# Fitting an antibody to a hydrolase's loops and helices

A loop tyrosine stands out at this site on a predicted Zn-dependent hydrolase of the beta-lactamase fold, from Bacillota. The surrounding loops carry more aromatic and hydrophobic side chains, while the nearby helices are rich in charged ones. The binder was an antibody Fv. All structures and binding effects here were computed, not measured, and may be mistaken.

Target sequence: MISVNIQSSILISGNVKIYFDPIKMDKKYDADYIFITHSHYDHFSKEDILNIKNDKTVIVCPYDVYDNCLEMGFKESNVFKVKPYEEYNFRVIKFKTVPAYNVSKPFHPKENNWVGYVIEFEGQTYYIAGDTDGLDENLSINVDTAFIPIGGTYTMDALEASEFVNKLKPKAVVPIHYGMVVGDEKDLNKFIENVDSSIKVDVLL

Starting Fv: VH: EVQLQQSGPELVQPGASVKISCKTSGYKKTDYIIHWVKQSHGKSLEWIGGISVQYGITSYKQSFKDKATLTVDKSSSTAYMELNSLTSEDSAVYYCATTKFDYWGQGTLVTVSA VL: DILLTQSPAILSVSPGERVSFSCRASQSIKRYIHWFQQRINGSPRLLIEYATYLESGIPSRFSGSGSGTDFTLTINSVESEDIADYYCQQSKTWLTTFGSGTKLEIK

Folding the sequences together gives this model.
């Protein structure tokens, strides 16, 4: 089961519950895994993470929020700091990290070492892009489902995102990062109009 | 209705500084960019720079990096541009605009006396 | 910086005529061109985004076309209220630039 409740807050649920950039979370305390792409307020919320974590929760995060995660009461052995181009095997989940940055915009500098995730879970592959431009080095990613920002301003706009997706050629794309902070239904419509018909567009927001 | 209200016209002497305000109302998104644009008399539009209202992060065209300073007061939804060391070449109308340039202020005329 | 060159500098037409404005980029900007109208003593007004998408509230007599380096704004049947300066703007790069402008006059 896949859901996106707001912005880039993604839940992939199967044998375990995997959260990405959780925002606007109820107090469920049910997270098995939490993945953080970067430290911006609409992706890293201490309050929302605390609402879903429990004693066994594993968190994967960039270096710049690692100490914050330790201070939130995670076991140190359950906190994993990452930068681009790393691989991990948690047995239930295999993943690798990829870069997520803006080429020319100042909001997501490459030097921050912020990440997207390529996840293998229950026979399916997922690309969670994070806040990024359409990077040429990420075009080698081969996944069943890609979660791609389309809201513009700080990330790819609808046309940039559609061009990237058409080169990436996932089986399905889930447009994210629109409606709350940036972007609206017009951006969604431009995105859908410009994605190749061979790629399924799943609107989950 | 989204509106950008700029401060009134300025008549200043060479070498002085001026600070122009741009107050945004009616904008539904919680974060956006305020862009600043110069238009000298009878000439085209020239982008100066922009500021993120949420983060205060600025970007400048290189030629304005030492001329303009952008700031924002998030609590009042007011962006500011300060122009320093004014010369007659700085005489222009200055506009603020939102992220996509879809909403513009009314413009602020700055006249630097000869 | 990406240079946008608009031609001609002035267009003089009669009411009801079809008119086209040209904008050329110094390098490919794909579809990342936007068009603005500025009436005398007015602020710029967004007409078209991404070469072809008409902004809400803009009359359907306005349209845009082109990709790459050559772009056109068209007014199908010019009205007196269309007297203005017209500018193109590129957003291919974060450091955005505006074209030189074309003045529309009515004979």
């Amino acid at each position: 089961m896949i859901s996106v409740n707001i912005q880039s807050s993604i839940l992939i649920s199967g044998n375990v519950k995997i959260y990405f950039d959780p925002i606007k979370m109820d107090k469920k305390y049910d997270a098995d895994y939490i993945f953080i792409t970067h430290s911006h307020y609409d992706h890293f919320s201490k309050e929302d993470i605390l609402n879903i974590k429990n004693d066994k929760t594993v968190i994967v995060c960039p270096y710049d929020v690692y100490d914050n995660c330790l201070e939130m009461g995670f076991k140190e052995s359950n906190v994993f700091k990452v930068k681009p181009y790393e691989e991990y095997n948690f047995r239930v989940i295999k993943f690798k990290t990829v870069p997520a940055y803006n080429v020319s915009k100042p909001f997501h500098p490459k030097e921050n070492n912020w990440v997207g995730y390529v996840i293998e879970f229950e026979g399916q592959t997922y690309y969670i892009a994070g806040d990024t431009d359409g990077l040429d080095e990420n075009l080698s990613i081969n996944v069943d489902t890609a979660f791609i920002p389309i809201g513009g301003t700080y990330t790819m706009d609808a046309l940039e995102a559609s061009e990237f997706v058409n080169k990436l050629k996932p089986k399905a794309v889930v447009p994210i990062h629109y409606g709350m902070v940036v972007g609206d239904e017009k951006d969604l419509n431009k995105f859908i109009e410009n994605v190749d018909s061979s790629i399924k567009v799943d609107v989950l927001l | 209705e989204v509106q950008l209200q700029q401060s009134g016209p300025e008549l200043v002497q060479p070498g002085a500084s001026v600070k122009i305000s741009c107050k945004t109302s009616g904008y539904k998104k919680t974060d956006y960019i305020i862009h600043w644009v110069k238009q000298s008399h009878g000439k085209s539009l020239e982008w100066i720079g922009g500021i993120s209202v949420q983060y205060g992060i600025t970007s400048y065209k290189q030629s304005f990096k030492d001329k303009a300073t952008l700031t924002v007061d998030k609590s009042s939804s007011t962006a500011y541009m300060e122009l320093n060391s004014l010369t007659s070449e700085d005489s222009a109308v200055y506009y603020c605009a939102t992220t996509k340039f879809d909403y513009w202020g009314q413009g602020t005329l700055v006249t630097v006396s000869a | 910086d990406i240079l946008l060159t608009q031609s001609p500098a002035i267009l003089s037409v009669s009411p009801g005529e079809r008119v086209s404005f040209s904008c050329r980029a110094s390098q490919s900007i794909k579809r990342y061109i936007h068009w603005f109208q500025q009436r005398i003593n007015g602020s710029p007004r967004l007409l078209i985004e991404y070469a072809t998408y008409l902004e809400s509230g803009i009359p359907s007599r306005f349209s845009g076309s082109g990709s790459g380096t050559d772009f056109t704004l068209t007014i199908n049947s010019v009205e007196s209220e269309d007297i203005a300066d017209y500018y193109c703007q590129q957003s291919k790069t974060w450091l955005t630039t505006f074209g030189s402008g074309t003045k529309l006059e009515i004979k």

H: and L: mark the antibody's heavy and light chains, each numbered sequentially, and residues without a prefix belong to the target. At the start, the heavy chain mainly covered that tyrosine, Y154, and the neighboring loops, while the light chain mainly faced the helices. Each variant was built on and compared with the template, meaning the best design up to that point.

## 1. L:R31K and L:E49Q

With L:R31K and L:E49Q, predicted binding was sharply reduced. In the template, L:R31 of CDR-L1 lay against L159 and hydrogen-bonded to N194, and the framework residue L:E49 formed a salt bridge with K190. Lysine keeps arginine's charge but has less reach, and glutamine cannot form a salt bridge. Either loss could have mattered, but the variant had no reliable modelled pose to inspect.

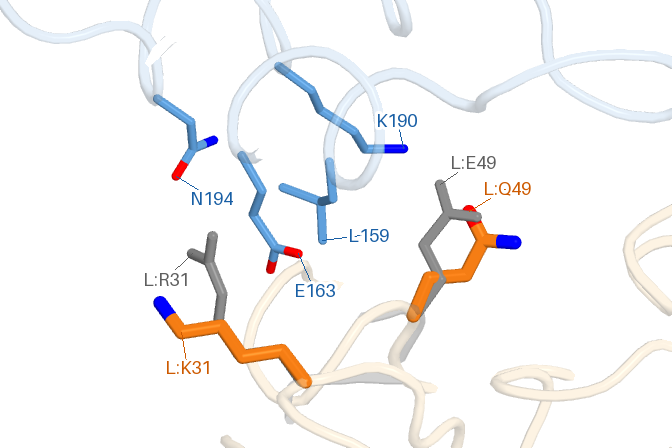
L:R31K and L:E49Q near L159, E163, K190 and N194, with old side chains in gray, new ones in orange and target residues in blue. Each close-up shows one of several predicted models, with close polar atoms joined by dashes; the discussion ignores those that don't recur across predictions.

## 2. H:Y32E, L:R31P and L:W94H

The combination of H:Y32E, L:R31P and L:W94H ranked far worse. H:Y32 of CDR-H1 had only grazed Y154, but L:W94 of CDR-L3 had rested on K105, P106 and F107. Histidine offers that loop a smaller, more polar ring, and proline cannot reproduce the bond from L:R31 to N194. These explanations remained tentative because the complex could not be placed with confidence.

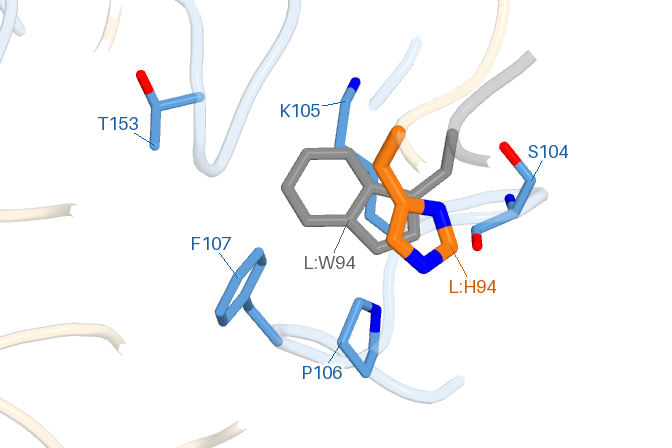
L:W94H beside the target's K105, P106 and F107.

## 3. H:T30V, H:I57L and H:S59Y

Replacing three heavy-chain residues, as H:T30V, H:I57L and H:S59Y, was computed to be unfavorable. In CDR-H1, H:V30 settled against Y41, which the threonine had only brushed. In CDR-H2, H:L57 kept the isoleucine's contact with F107 but lost P106, while H:Y59 reached both. The added hydrophobic packing gave no net benefit, and the contacts did not explain why.

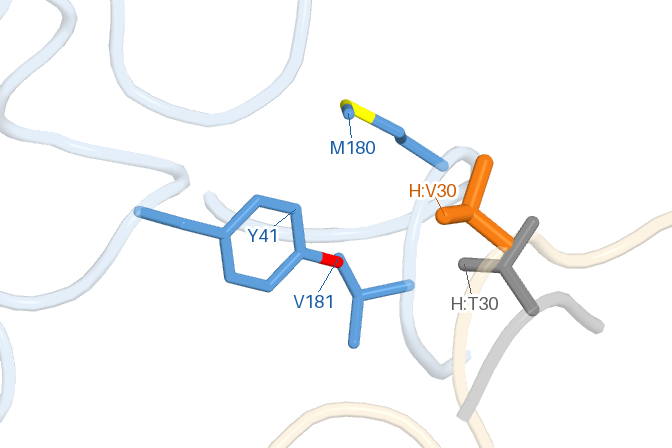
H:T30V among Y41, M180 and V181.

## 4. H:T30M and H:T99S

H:T30M with H:T99S left predicted binding essentially unchanged. The longer H:M30 reached M180, which the threonine had scarcely met. In CDR-H3, H:S99 lacked threonine's methyl group and gave up most of the packing on T153. A gain may have offset a loss, or neither mattered much. The starting design remained the template.

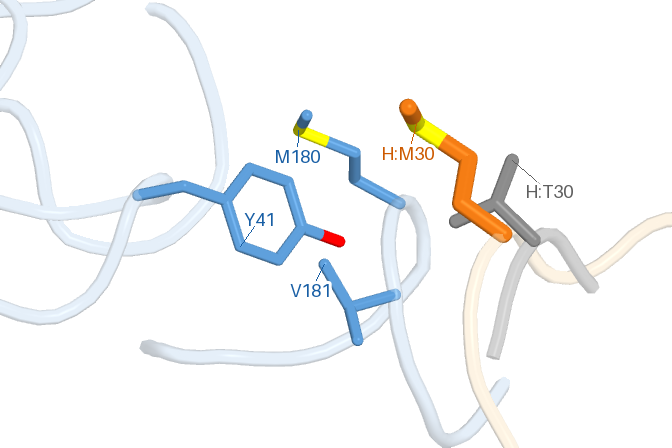
H:T30M alongside Y41, M180 and V181.

## 5. H:S52A, H:S59R and L:E55Y

A variant carrying H:S52A, H:S59R and L:E55Y was expected to be a much weaker binder, and yielded no dependable pose. H:S52 of CDR-H2 had touched F107 and hydrogen-bonded to Y154, a bond alanine's side chain cannot make. H:S59 and L:E55 of CDR-L2 had been marginal contacts of P106 and K186, respectively. Larger residues there may have crowded the interface, and tyrosine removed a negative charge near a lysine.

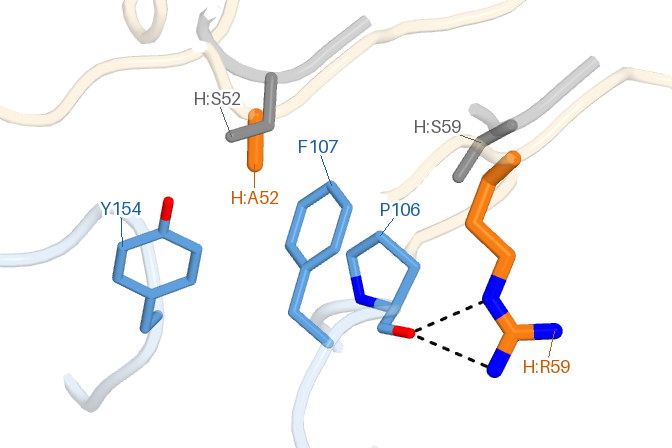
H:S52A and H:S59R near P106, F107 and Y154.

## 6. H:Y32F and H:I33D

Predicted binding fell steeply with H:Y32F and H:I33D. The first replacement removed only a hydroxyl from a peripheral residue. The second put a charge in CDR-H1 where isoleucine had nestled against F107, T153 and Y154. Burying a carboxylate against aromatic rings is usually costly, a plausible explanation that could not be checked without a trustworthy pose.

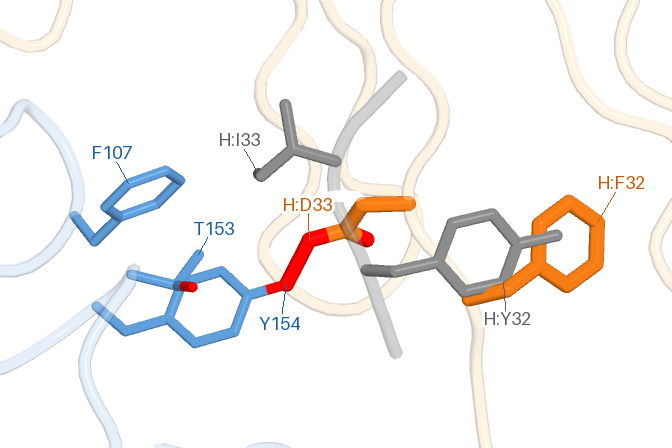
H:I33D and H:Y32F by F107, T153 and Y154.

## 7. H:D31L and L:R31Y

Together, H:D31L and L:R31Y ranked worse than the template. In CDR-H1, leucine gave up the aspartate's hydrogen bond to Y154 and packed against D42, Y154 and V181, with new backbone bonds forming to V181 and Y154. L:Y31 stayed on L159 but bonded to E163 instead of N194.

Nearby, L:Y32 lost its bond to the E160 backbone and L:Y53 its bond to E193. The new contacts apparently did not make up for the disturbed polar network.

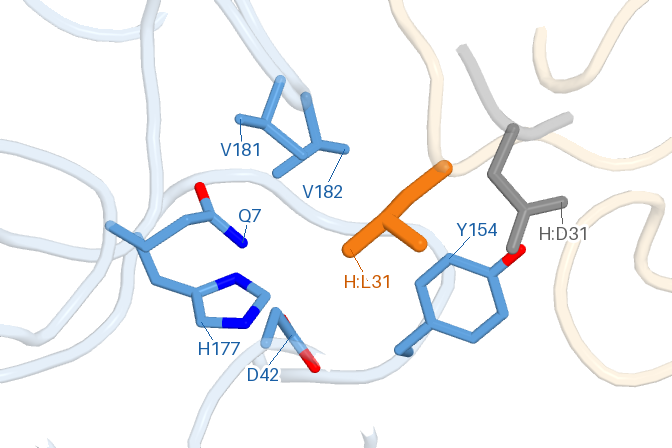
H:D31L amid D42, Y154, V181 and V182.

## 8. H:T99S and L:Y32H

Pairing H:T99S with L:Y32H improved predicted binding. H:S99 again loosened the contact with T153. In CDR-L1, the tyrosine had leaned on E160 and bonded to its backbone, whereas the shorter histidine hydrogen-bonded to D157. A ring that donates a hydrogen bond suits that carboxylate, though neither replacement was tested alone. Both entered the new template.

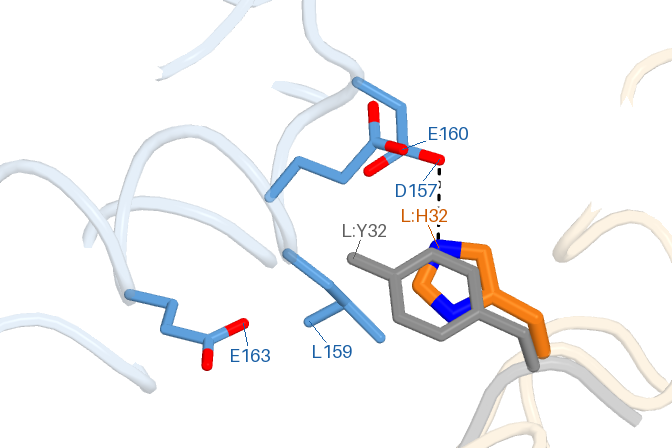
L:Y32H with D157, L159, E160 and E163.

## 9. L:R31Q and L:Y50Q

L:R31Q plus L:Y50Q gave what was expected to be a weaker binder. L:Q31 retained L159 but lost the bond to N194. In CDR-L2, L:Q50 kept L159 and the hydrogen bond to D157, and added a bond to K190, but lacked the tyrosine's packing on D157 and K190. L:H32 also let go of D157. Polar groups alone seemed a poor substitute for a broad ring here.

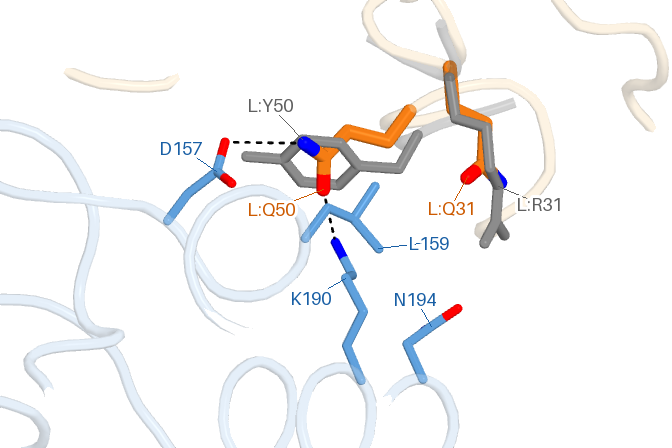
L:Y50Q and L:R31Q facing D157, L159, K190 and N194.

## 10. L:R31Y and L:E49S

The replacements L:R31Y and L:E49S were computed to be strongly unfavorable. No credible pose emerged, but serine is too short and lacks the charge to replace the salt bridge to K190. L:Y31 had also missed N194 in variant 7. As in variant 1, the pair probably weakened neighboring holds on the same helix.

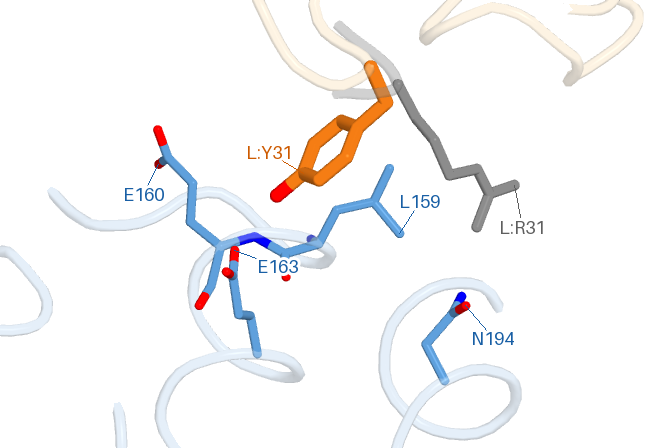
L:R31Y next to L159, E160, E163 and N194.

## 11. H:Y32L and L:E49L

With H:Y32L and L:E49L, the design ranked far below the template. H:L32, like the tyrosine, hardly touched Y154. L:L49 lost the K190 salt bridge and found no lasting contact in its place. L:E55 also lost a salt bridge that it made to K186 in this template, although L:S56 gained a hydrogen bond there. Every variant lacking L:E49 fared very poorly in the predictions, suggesting that K190 needed an acidic partner.

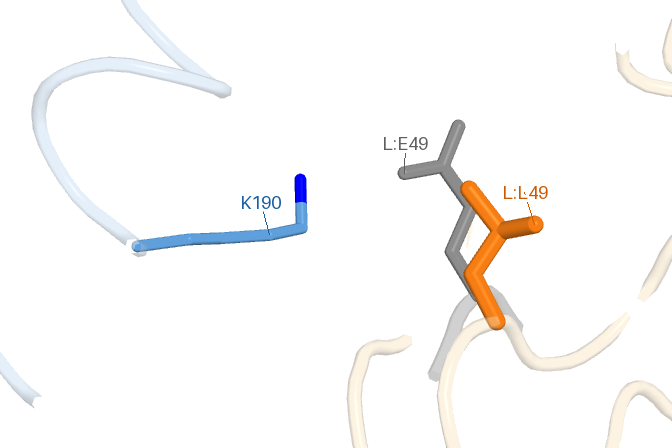
L:E49L opposite K190.

## 12. H:I33E, L:Y50K and L:W94T

H:I33E, L:Y50K and L:W94T together greatly reduced predicted binding and left the pose uncertain. Glutamate brought charge to the patch of F107, T153 and Y154. Lysine removed the ring spanning D157, L159 and K190, and threonine was too small to cover K105, P106 and F107 as tryptophan had. Any of these could have contributed.

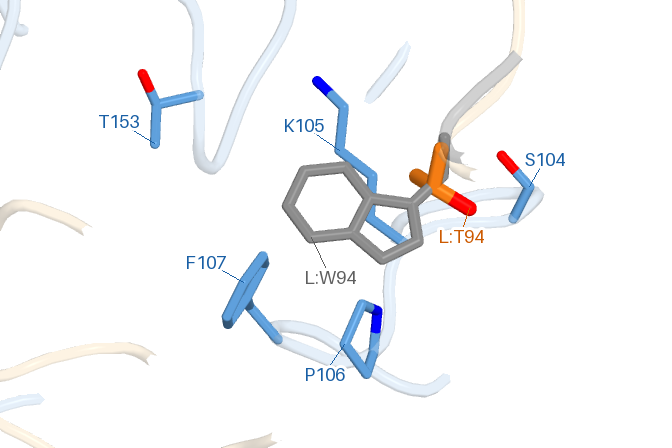
L:W94T near K105, P106 and F107, with the variant laid onto the earlier design's pose.

## 13. H:S52R and H:Y55L

The CDR-H2 pair H:S52R and H:Y55L was computed to be favorable. H:S52 had only skimmed F107 and Y154 in this template, while arginine packed against both, as its long chain and flat tip allow. H:L55 largely withdrew from H40 and Y41, where the tyrosine had rested.

CDR-H1 adjusted too: H:K29 bonded to the G179 backbone, and H:D31 packed on Y41 and V181. The bond from H:T30 to Y41 and the salt bridge from L:E55 to K186 disappeared. The gain may have reflected this wider resettling, and both replacements were carried forward.

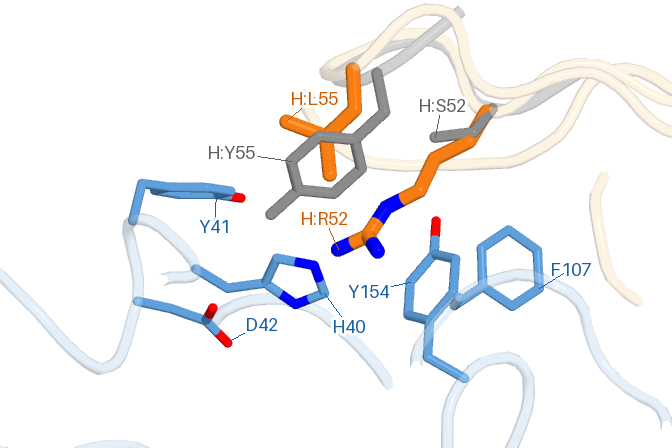
H:S52R and H:Y55L around H40, Y41, F107 and Y154.

## 14. H:Y32P, H:I33L and H:R52S

Introducing H:Y32P and H:I33L with the reversion H:R52S improved predicted binding again. Proline, which has no backbone NH, lost the backbone bond that H:Y32 then made to Y154. H:L33 preserved the packing on F107, T153 and Y154, and H:S52 kept only Y154.

H:K29 traded its G179 bond for packing on G179 and M180, and H:T30 regained its bond to Y41 as H:D31 left that residue. Proline may have stiffened CDR-H1 in a useful shape, although its effect was not isolated. This variant became the template, so H:R52 was evidently dispensable in this setting.

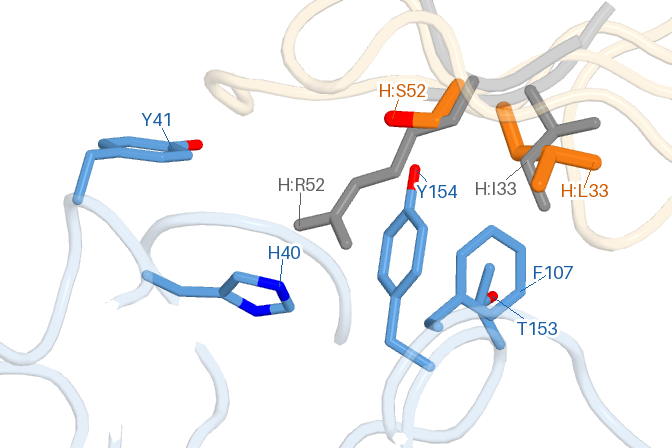
H:I33L and H:R52S with Y41, F107, T153 and Y154.

## 15. H:L33M and L:Y53Q

The variant with H:L33M and L:Y53Q ranked much worse. Methionine held F107 and T153 but lost Y154, and H:S99 lost a hydrogen bond to T153. In CDR-L2, L:Q53 still lay against K190 but lacked the tyrosine's bonds to E193 and N194, probably because it was shorter. Both chains lost contacts, so the cost could not be assigned to either.

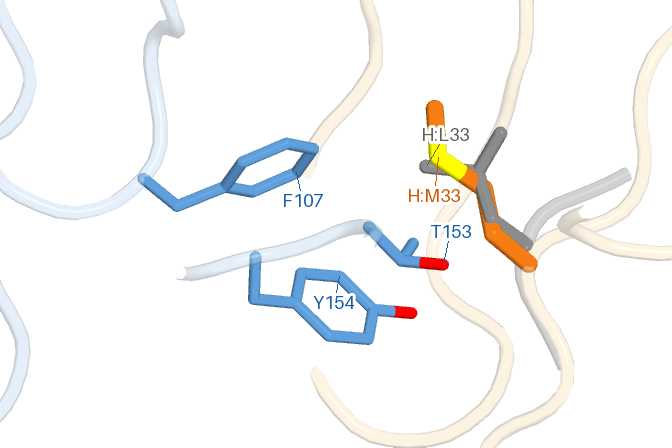
H:L33M against F107, T153 and Y154.

## The final design

Variant 14 was the best overall, with a confidently modelled interface, and was expected to be a far stronger binder than the start. It carried H:Y32P, H:I33L, H:Y55L, H:T99S and L:Y32H.

Final Fv: VH: EVQLQQSGPELVQPGASVKISCKTSGYKKTDPLIHWVKQSHGKSLEWIGGISVQLGITSYKQSFKDKATLTVDKSSSTAYMELNSLTSEDSAVYYCATSKFDYWGQGTLVTVSA VL: DILLTQSPAILSVSPGERVSFSCRASQSIKRHIHWFQQRINGSPRLLIEYATYLESGIPSRFSGSGSGTDFTLTINSVESEDIADYYCQQSKTWLTTFGSGTKLEIK

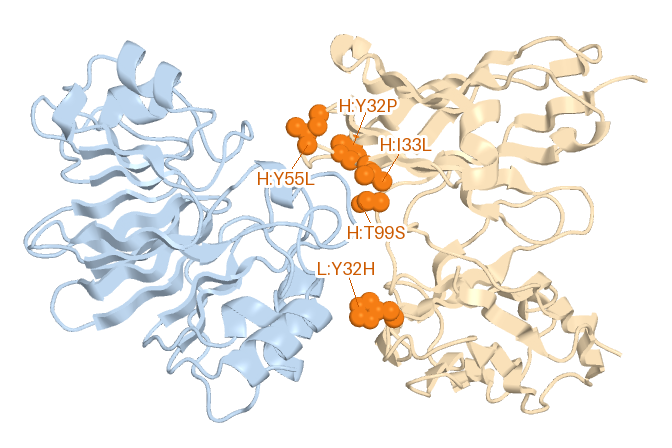
The whole final complex, with the target in pale blue, the binder in pale orange and side chains that differ from the start as orange spheres.

## What this target wants

Because replacements always came in groups, these preferences are inferences. On the loops, the predictions favored a branched hydrophobic residue at H:33 against F107, T153 and Y154, with H:D31 hydrogen-bonding to Y154. They also favored keeping L:W94 and H:I57 over P106 and F107. Proline fitted at H:32, leucine at H:55 and serine at H:99.

Along the helices and at nearby D157, the predictions favored matched polar partners: L:E49 for K190, L:R31 for N194, L:H32 and L:Y50 for D157, and L:Y53 for E193 and N194. Salt bridges from H:K100 to D187 and from L:K30 to E163 were present in both the starting and final designs, but were never tested.

The computed rankings argued against acids at H:33, a neutral residue at L:49, replacing L:R31, and giving up the rings at L:50, L:53 or L:94. Extra hydrophobic contact at the edges did not by itself promise better predicted binding.